The target is a prophage protein, or possibly one domain of it. Its binding site spans a helical face, neighboring strands and nearby loops.

Target sequence: MNDDRMTVVPDFLGELDAGVFMNKIAAALNTVGLGVLNNGNKGKVVLTFDFERMGNSVEEKRVKIKHKLQYSTPTPRGKASEEDTTETPMWVNKGGKLTILQEDQGQLFSIKGTTDGKLKAAQ

The binder is a 66-residue minibinder that meets this site with two helices.

Starting sequence: MRRRTAEEERADLFFGLLRQFYEAERRQAARHPGDPEAERQRRARFRFNYRLAKRMYDQMEQADRQ

This is the structural model for those sequences.
Amino acid sequence: MNDDRMTVVPDFLGELDAGVFMNKIAAALNTVGLGVLNNGNKGKVVLTFDFERMGNSVEEKRVKIKHKLQYSTPTPRGKASEEDTTETPMWVNKGGKLTILQEDQGQLFSIKGTTDGKLKAAQ
Amino acid sequence: MRRRTAEEERADLFFGLLRQFYEAERRQAARHPGDPEAERQRRARFRFNYRLAKRMYDQMEQADRQ
């Protein structure tokens, strides 16, 4: 049962950098997993999300999210480490839900209800 | 032949990732034409993306040789 005030983590990750971030995470996980298996030693993948308000007013309702991917993987000759950072603005909706498009803008499309309440119509 | 070799599978994954990364960079370039900072960031991302995909490919090749 989904709570419509909660961030949907697969959607959140999939919207970062237009889906590129999720693909980078997958490639990094494969690289580190195989590197550790192939070579021994430890590896690491780190995701960092830094949040900043986009305006000077709480009425702005958007945040800028800097999302960093860092990885370190063993290789036959030692190790390789890299990091990459991109930014994605997102809306902070009712209850803190993060989305790429604002929900509940009132008169957006939702005459019959209810992407955010599921089965309830708003009049 | 009828089925792909391990080498062909690795190559397909590698070039498939690069295509996805390249297409995303093209879309971002269209949204920020002529911005030097955006171009610097896109070049840095391309270098990162290529190295990541290549490392994944190399690790897969090592595993496949066992």

All structures and binding effects here are computed, so experiments might show something different. Each design modifies the template, meaning the best design so far, and is compared with it.

## Design 1

What do F21I in binder helix 1 and M56L in helix 2 do together?

The pair underperforms in silico and is dropped. In the template, F21 rests against target V20 and K24, and M56 contacts target A27, N30 and T31. The variant cannot be placed reliably, and neither substitution can be blamed alone.

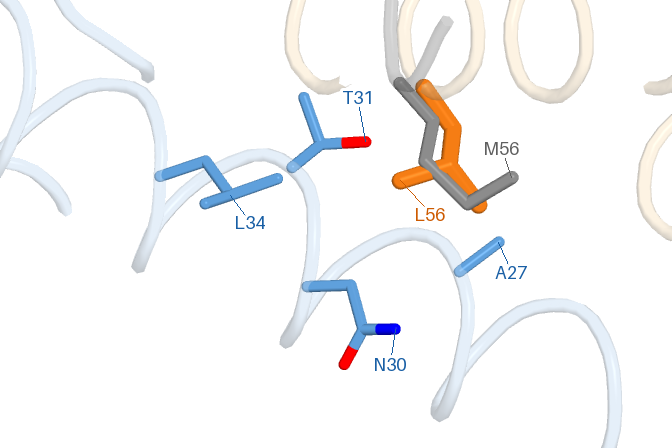
M56L is shown with the old side chain gray, the new one orange, and target A27, N30, T31 and L34 blue. The close-ups each come from a single predicted structure, whose polar contacts are dashed; the description keeps to bonds found in a majority of the models.

## Design 2

How does R45S in helix 2 fare?

It outperforms the template in silico and is kept. Arginine only grazes target D84 and T86, whereas serine hydrogen-bonds to target K24 and D84. A small polar group probably fits beside the lysine better than a long positive one.

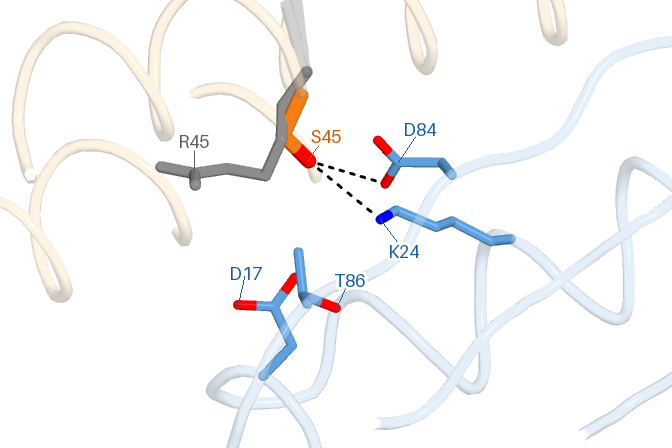
R45S appears with target D17, K24, D84 and T86.

## Design 3

What follows from Q59E and A63I, late in helix 2?

The design ties in silico, so the template stays. Glutamate keeps the hydrogen bonds to target N38 but, lacking glutamine's side-chain donor, loses the one to the target's P74 backbone. Isoleucine adds packing against target L34, L37 and N38. Gains and losses may cancel.

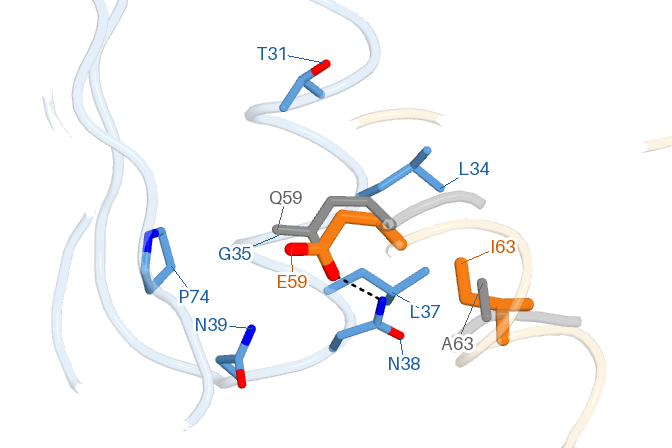
Q59E and A63I lie near target L34, L37, N38 and P74.

## Design 4

What is the effect of R55W in helix 2?

In silico it underperforms, and it is discarded. The template's arginine touches target T31 and A80, hydrogen-bonds to Y71 and forms a salt bridge with E82. Tryptophan yields no dependable binding geometry, perhaps because its rigid ring is too bulky for this partly polar patch.

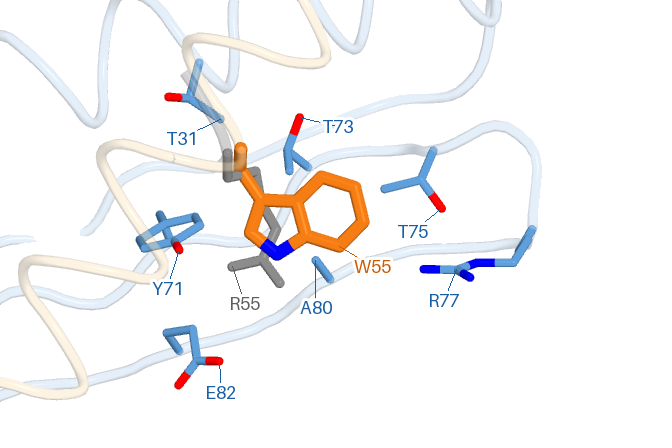
R55W is drawn among target T31, Y71, A80 and E82.

## Design 5

How do L17A and R27A in helix 1 compare with the template?

They underperform in silico and are left behind. Alanine is probably too short to replace L17's packing against target N23 or R27's hydrogen bond to the target's A18 backbone, though the new arrangement is uncertain.

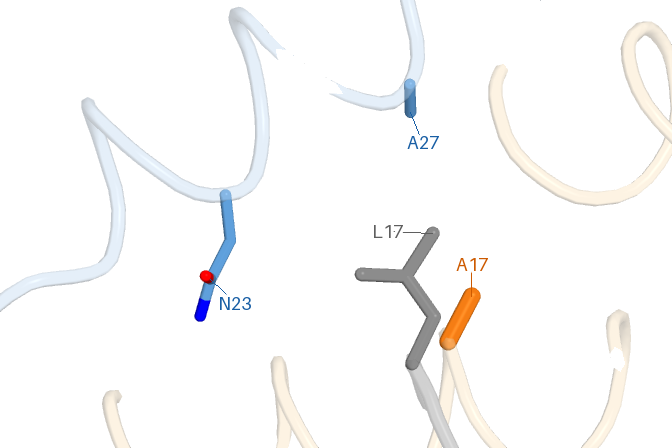
L17A sits near target N23 and A27.

## Design 6

What about L17F with A24N, also in helix 1?

The result is level in silico, and neither is kept. Phenylalanine retains the contact with target N23 and adds A27, while asparagine meets target V20 as alanine does. Lost hydrogen bonds to target D17 and A18 may offset the extra packing.

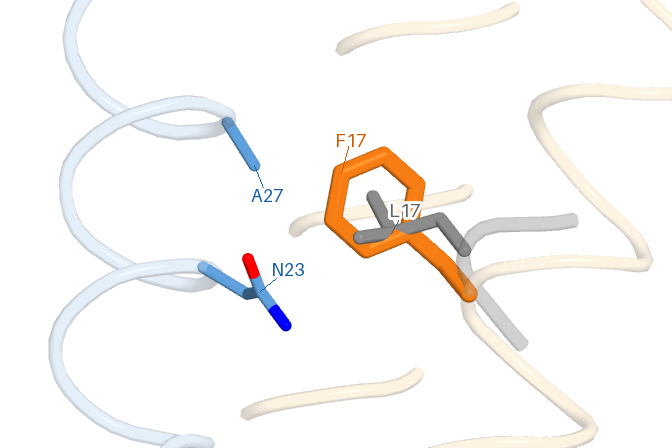
L17F appears beside target N23 and A27.

## Design 7

Where do A24Y in helix 1 and Q62R in helix 2 leave the design?

It roughly matches the template in silico and is set aside. Tyrosine extends beyond target V20 to D17 and A18, but binder R27 and Q28 lose their hydrogen bonds there. Arginine still bonds to target N39 and trades packing against N38 for P76. Contacts seem mostly to be exchanged.

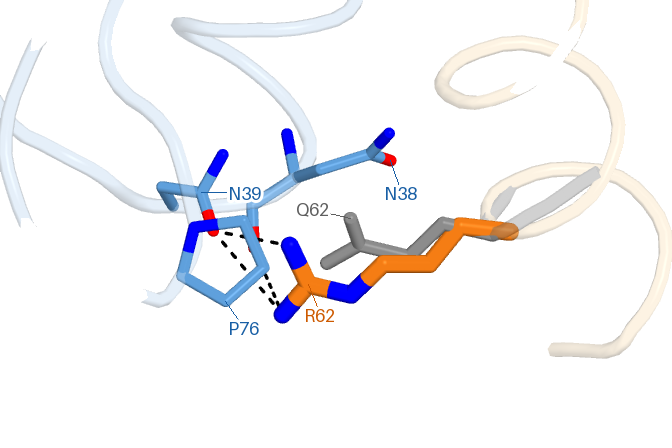
Q62R is shown with target N38, N39 and P76.

## Design 8

What does the charge reversal R51E in helix 2 do?

It underperforms in silico, so arginine stays. The salt bridge to target E82 disappears, and glutamate finds no lasting partner. Repulsion between the two acids is a plausible cause.

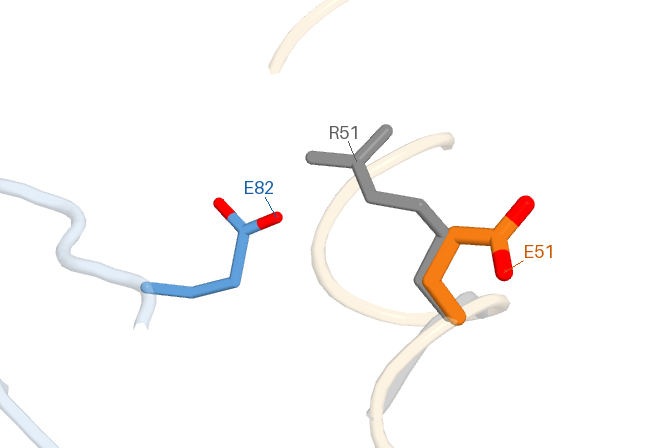
R51E is drawn with target E82.

## Design 9

How does the binder respond to F21D and R55Y, one on each helix?

This design underperforms in silico and is dropped. Its position on the target is unresolved. Aspartate may be a poor replacement for a ring lying against target V20, N23 and K24, and tyrosine may crowd the patch around target Y71 and E82.

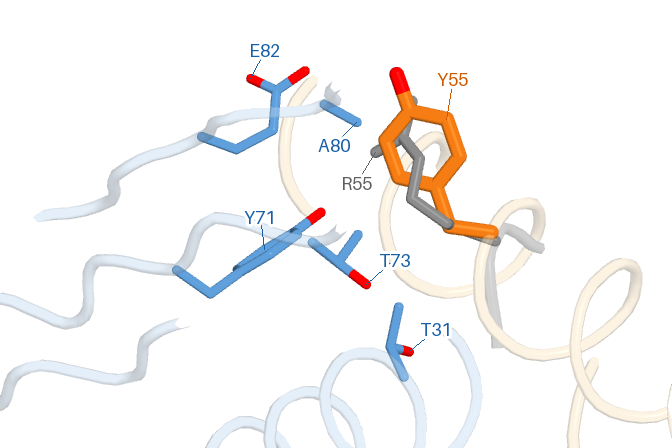
R55Y appears among target T31, Y71, A80 and E82.

## Design 10

What happens with F21W alone?

Little changes in silico, and the template stands. The larger ring keeps target V20 and K24 and reaches A27 instead of N23. Elsewhere, new polar contacts with target K24 may balance losses at N23 and A18.

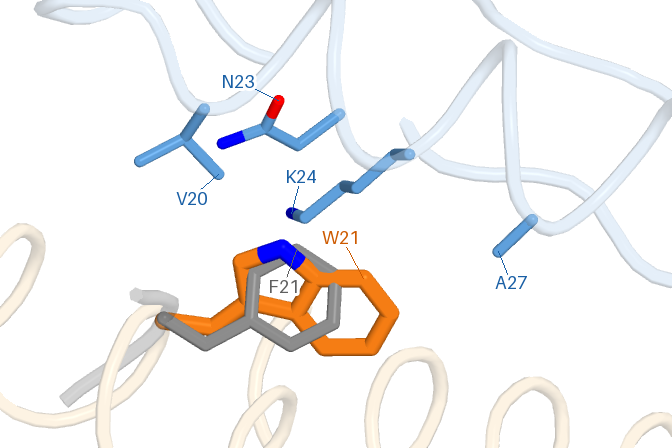
F21W is shown beside target V20, N23, K24 and A27.

## Design 11

What comes of S45W and M60F in helix 2?

They underperform by a wide margin in silico and are discarded. Tryptophan removes the hydroxyl that bonds to target K24 and D84, while phenylalanine replaces a flexible chain against target L34. No trustworthy complex emerges, and either ring might be too bulky.

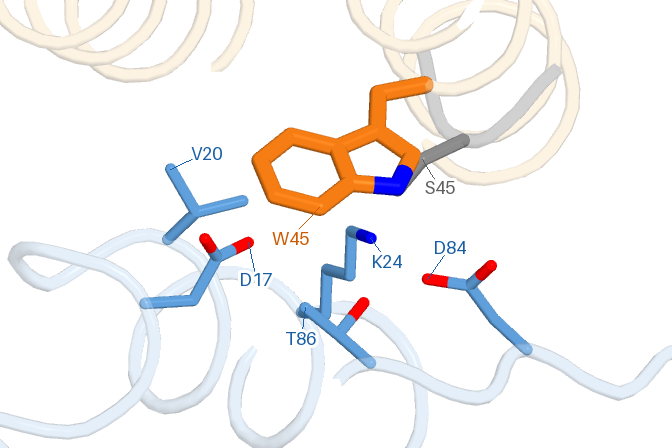
S45W lies near target D17, V20, K24, D84 and T86.

## Design 12

How does the charge reversal R55D in helix 2 fare?

It outperforms in silico and joins the template. Aspartate keeps the hydrogen bond to target Y71 but gives up the E82 salt bridge and the packing against T31 and A80. These local contacts do not explain the gain, although new links from binder E25 and N49 to target K24 may contribute.

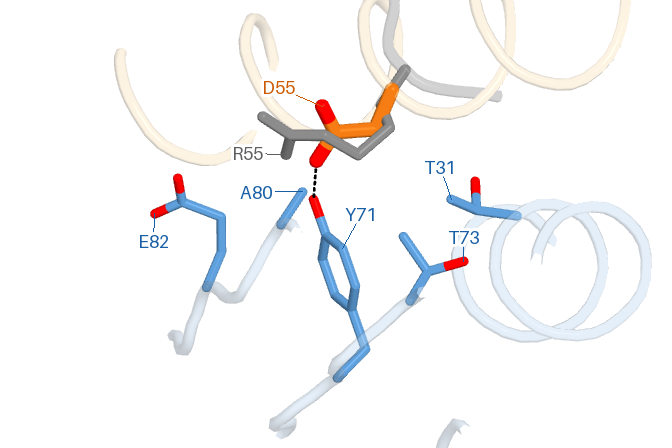
R55D is drawn with target T31, Y71, A80 and E82.

## Design 13

What do F21W and M56L do on this template?

Together they outperform it in silico, and both are carried forward. Tryptophan covers target V20 and A27 as well as N23 and K24. Leucine keeps target A27 and N30, swapping a backbone hydrogen bond to T31 for packing. Broader coverage of the target helix may help, but neither substitution is tested alone on this template.

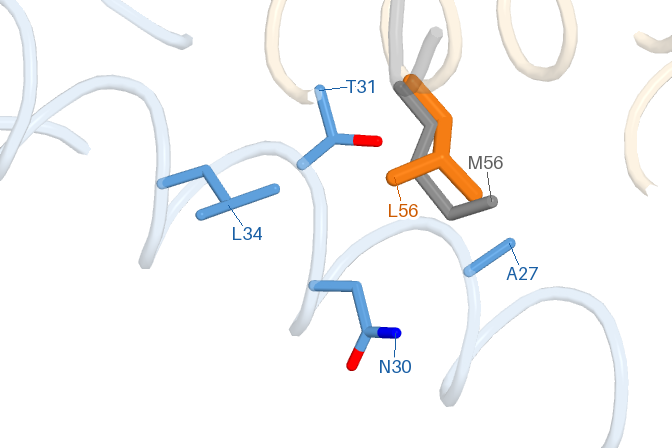
M56L sits by target A27, N30, T31 and L34.

## Design 14

What is the result of W21Q in helix 1 with F48H in helix 2?

The design underperforms in silico and is not kept. In the template, W21 lies on the target helix, and F48 contacts target K24 and strand residues L69, Y71, E82, E83 and D84. Both replacements are more polar, neither holds a consistent contact, and the binder sits differently.

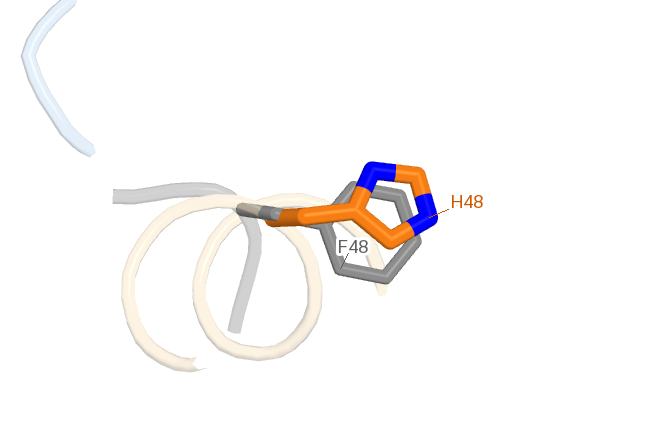
F48H is shown with the old binder overlaid on the new pose and no target residue near enough to draw.

## Design 15

And F48K by itself?

Lysine underperforms in silico, so F48 remains. The ring's broad contact with the target strands vanishes, and the binder again shifts. This suggests that F48 is an anchor that a flexible, charged chain cannot replace.

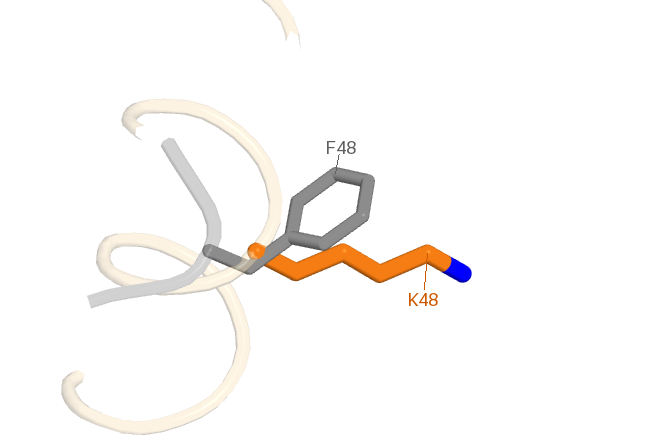
F48K appears with the old binder laid over the new pose and no target residue within drawing range.

## Design 16

How do Q28R in helix 1 and N49D in helix 2 perform?

In silico the pair outperforms the template and is adopted. Where glutamine hardly reaches the target, arginine forms a salt bridge with target D17 and touches T86, despite nearing the positive K24. Aspartate turns a hydrogen bond with that lysine into a salt bridge. Charge pairing probably helps, though the two contributions cannot be separated.

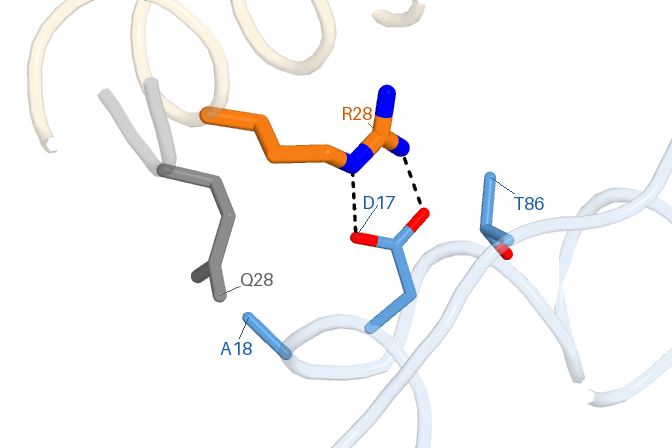
Q28R is drawn near target D17, A18 and T86.

## Design 17

What does A44L in helix 2 do?

It comes out about even in silico and is not retained. Both side chains merely brush target D84, so the added hydrophobic surface apparently has little to cover.

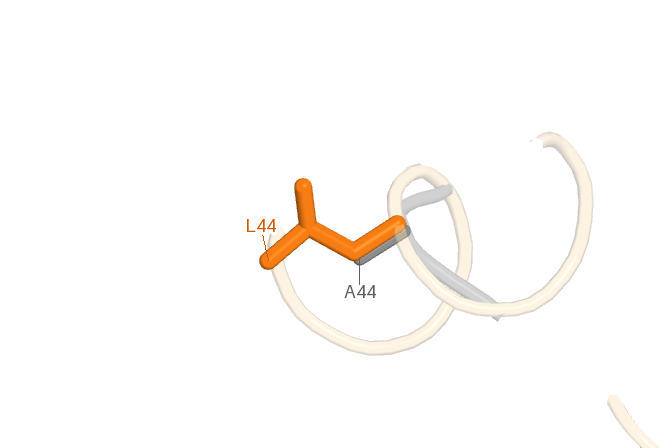
A44L is shown with no target residue close enough to include.

## Design 18

What follows from D55E and M60N in helix 2?

They tie with the template in silico, leaving it unchanged. Glutamate trades the hydrogen bond to target Y71 for packing against T31, T73 and A80, suggesting that either acid fits. Binder position 60 only skims target L34 in both designs.

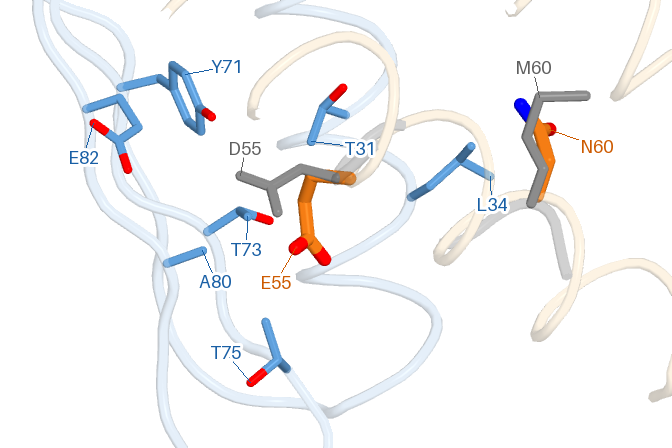
D55E and M60N appear with target T31, L34, Y71, T73 and A80.

## Design 19

How does E25V in helix 1 fare?

Valine underperforms in silico and is rejected. It loses glutamate's salt bridge to target K24 without gaining a stable contact, and binder R28 loses its packing against target T86. The charge pair appears to matter.

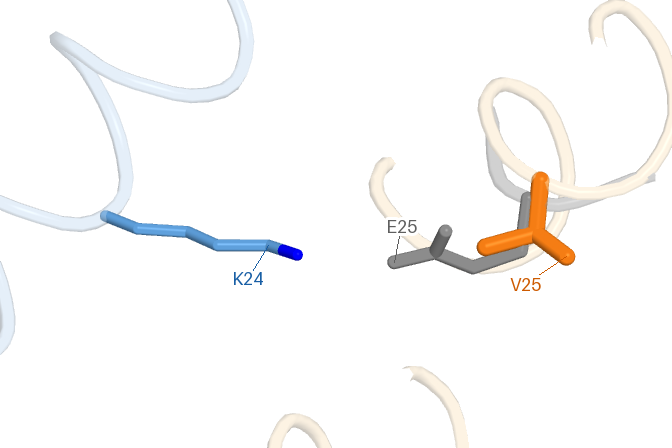
E25V is shown with target K24.

## What the target wants

The best overall is design 16, which carries F21W, Q28R, R45S, N49D, R55D and M56L. It far outperforms the start in silico, and its interface is predicted with confidence.

Final sequence: MRRRTAEEERADLFFGLLRQWYEAERRRAARHPGDPEAERQRRASFRFDYRLAKDLYDQMEQADRQ

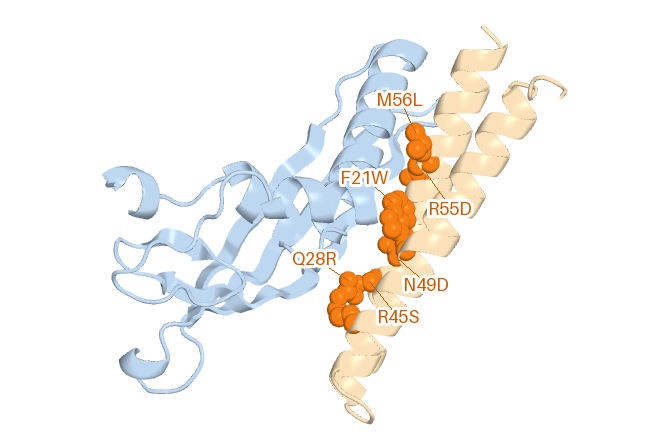
The final complex shows the target in pale blue and the binder in pale orange, with substituted side chains as orange spheres.

The predictions favor aromatic anchors on the binder, with phenylalanine at 48 against the target strands and tryptophan or phenylalanine at 21 against the target helix. Binder L52 and L56 extend this packing. Around it, they favor acids at binder 25 and 49 for target K24, and arginines at 28 and 51 near target D17 and E82. Small, polar serine suits position 45 beside target D84, and an acid suits 55 near target Y71. Binder Q59 and Q62 add hydrogen bonds to target N38 and N39.

The predictions argue against lysine at binder 48, glutamate at 51, valine at 25 and bulky rings at 55. Non-aromatic residues at 21, tryptophan at 45, phenylalanine at 60 and alanines at 17 and 27 also look risky, although that evidence comes only from paired substitutions.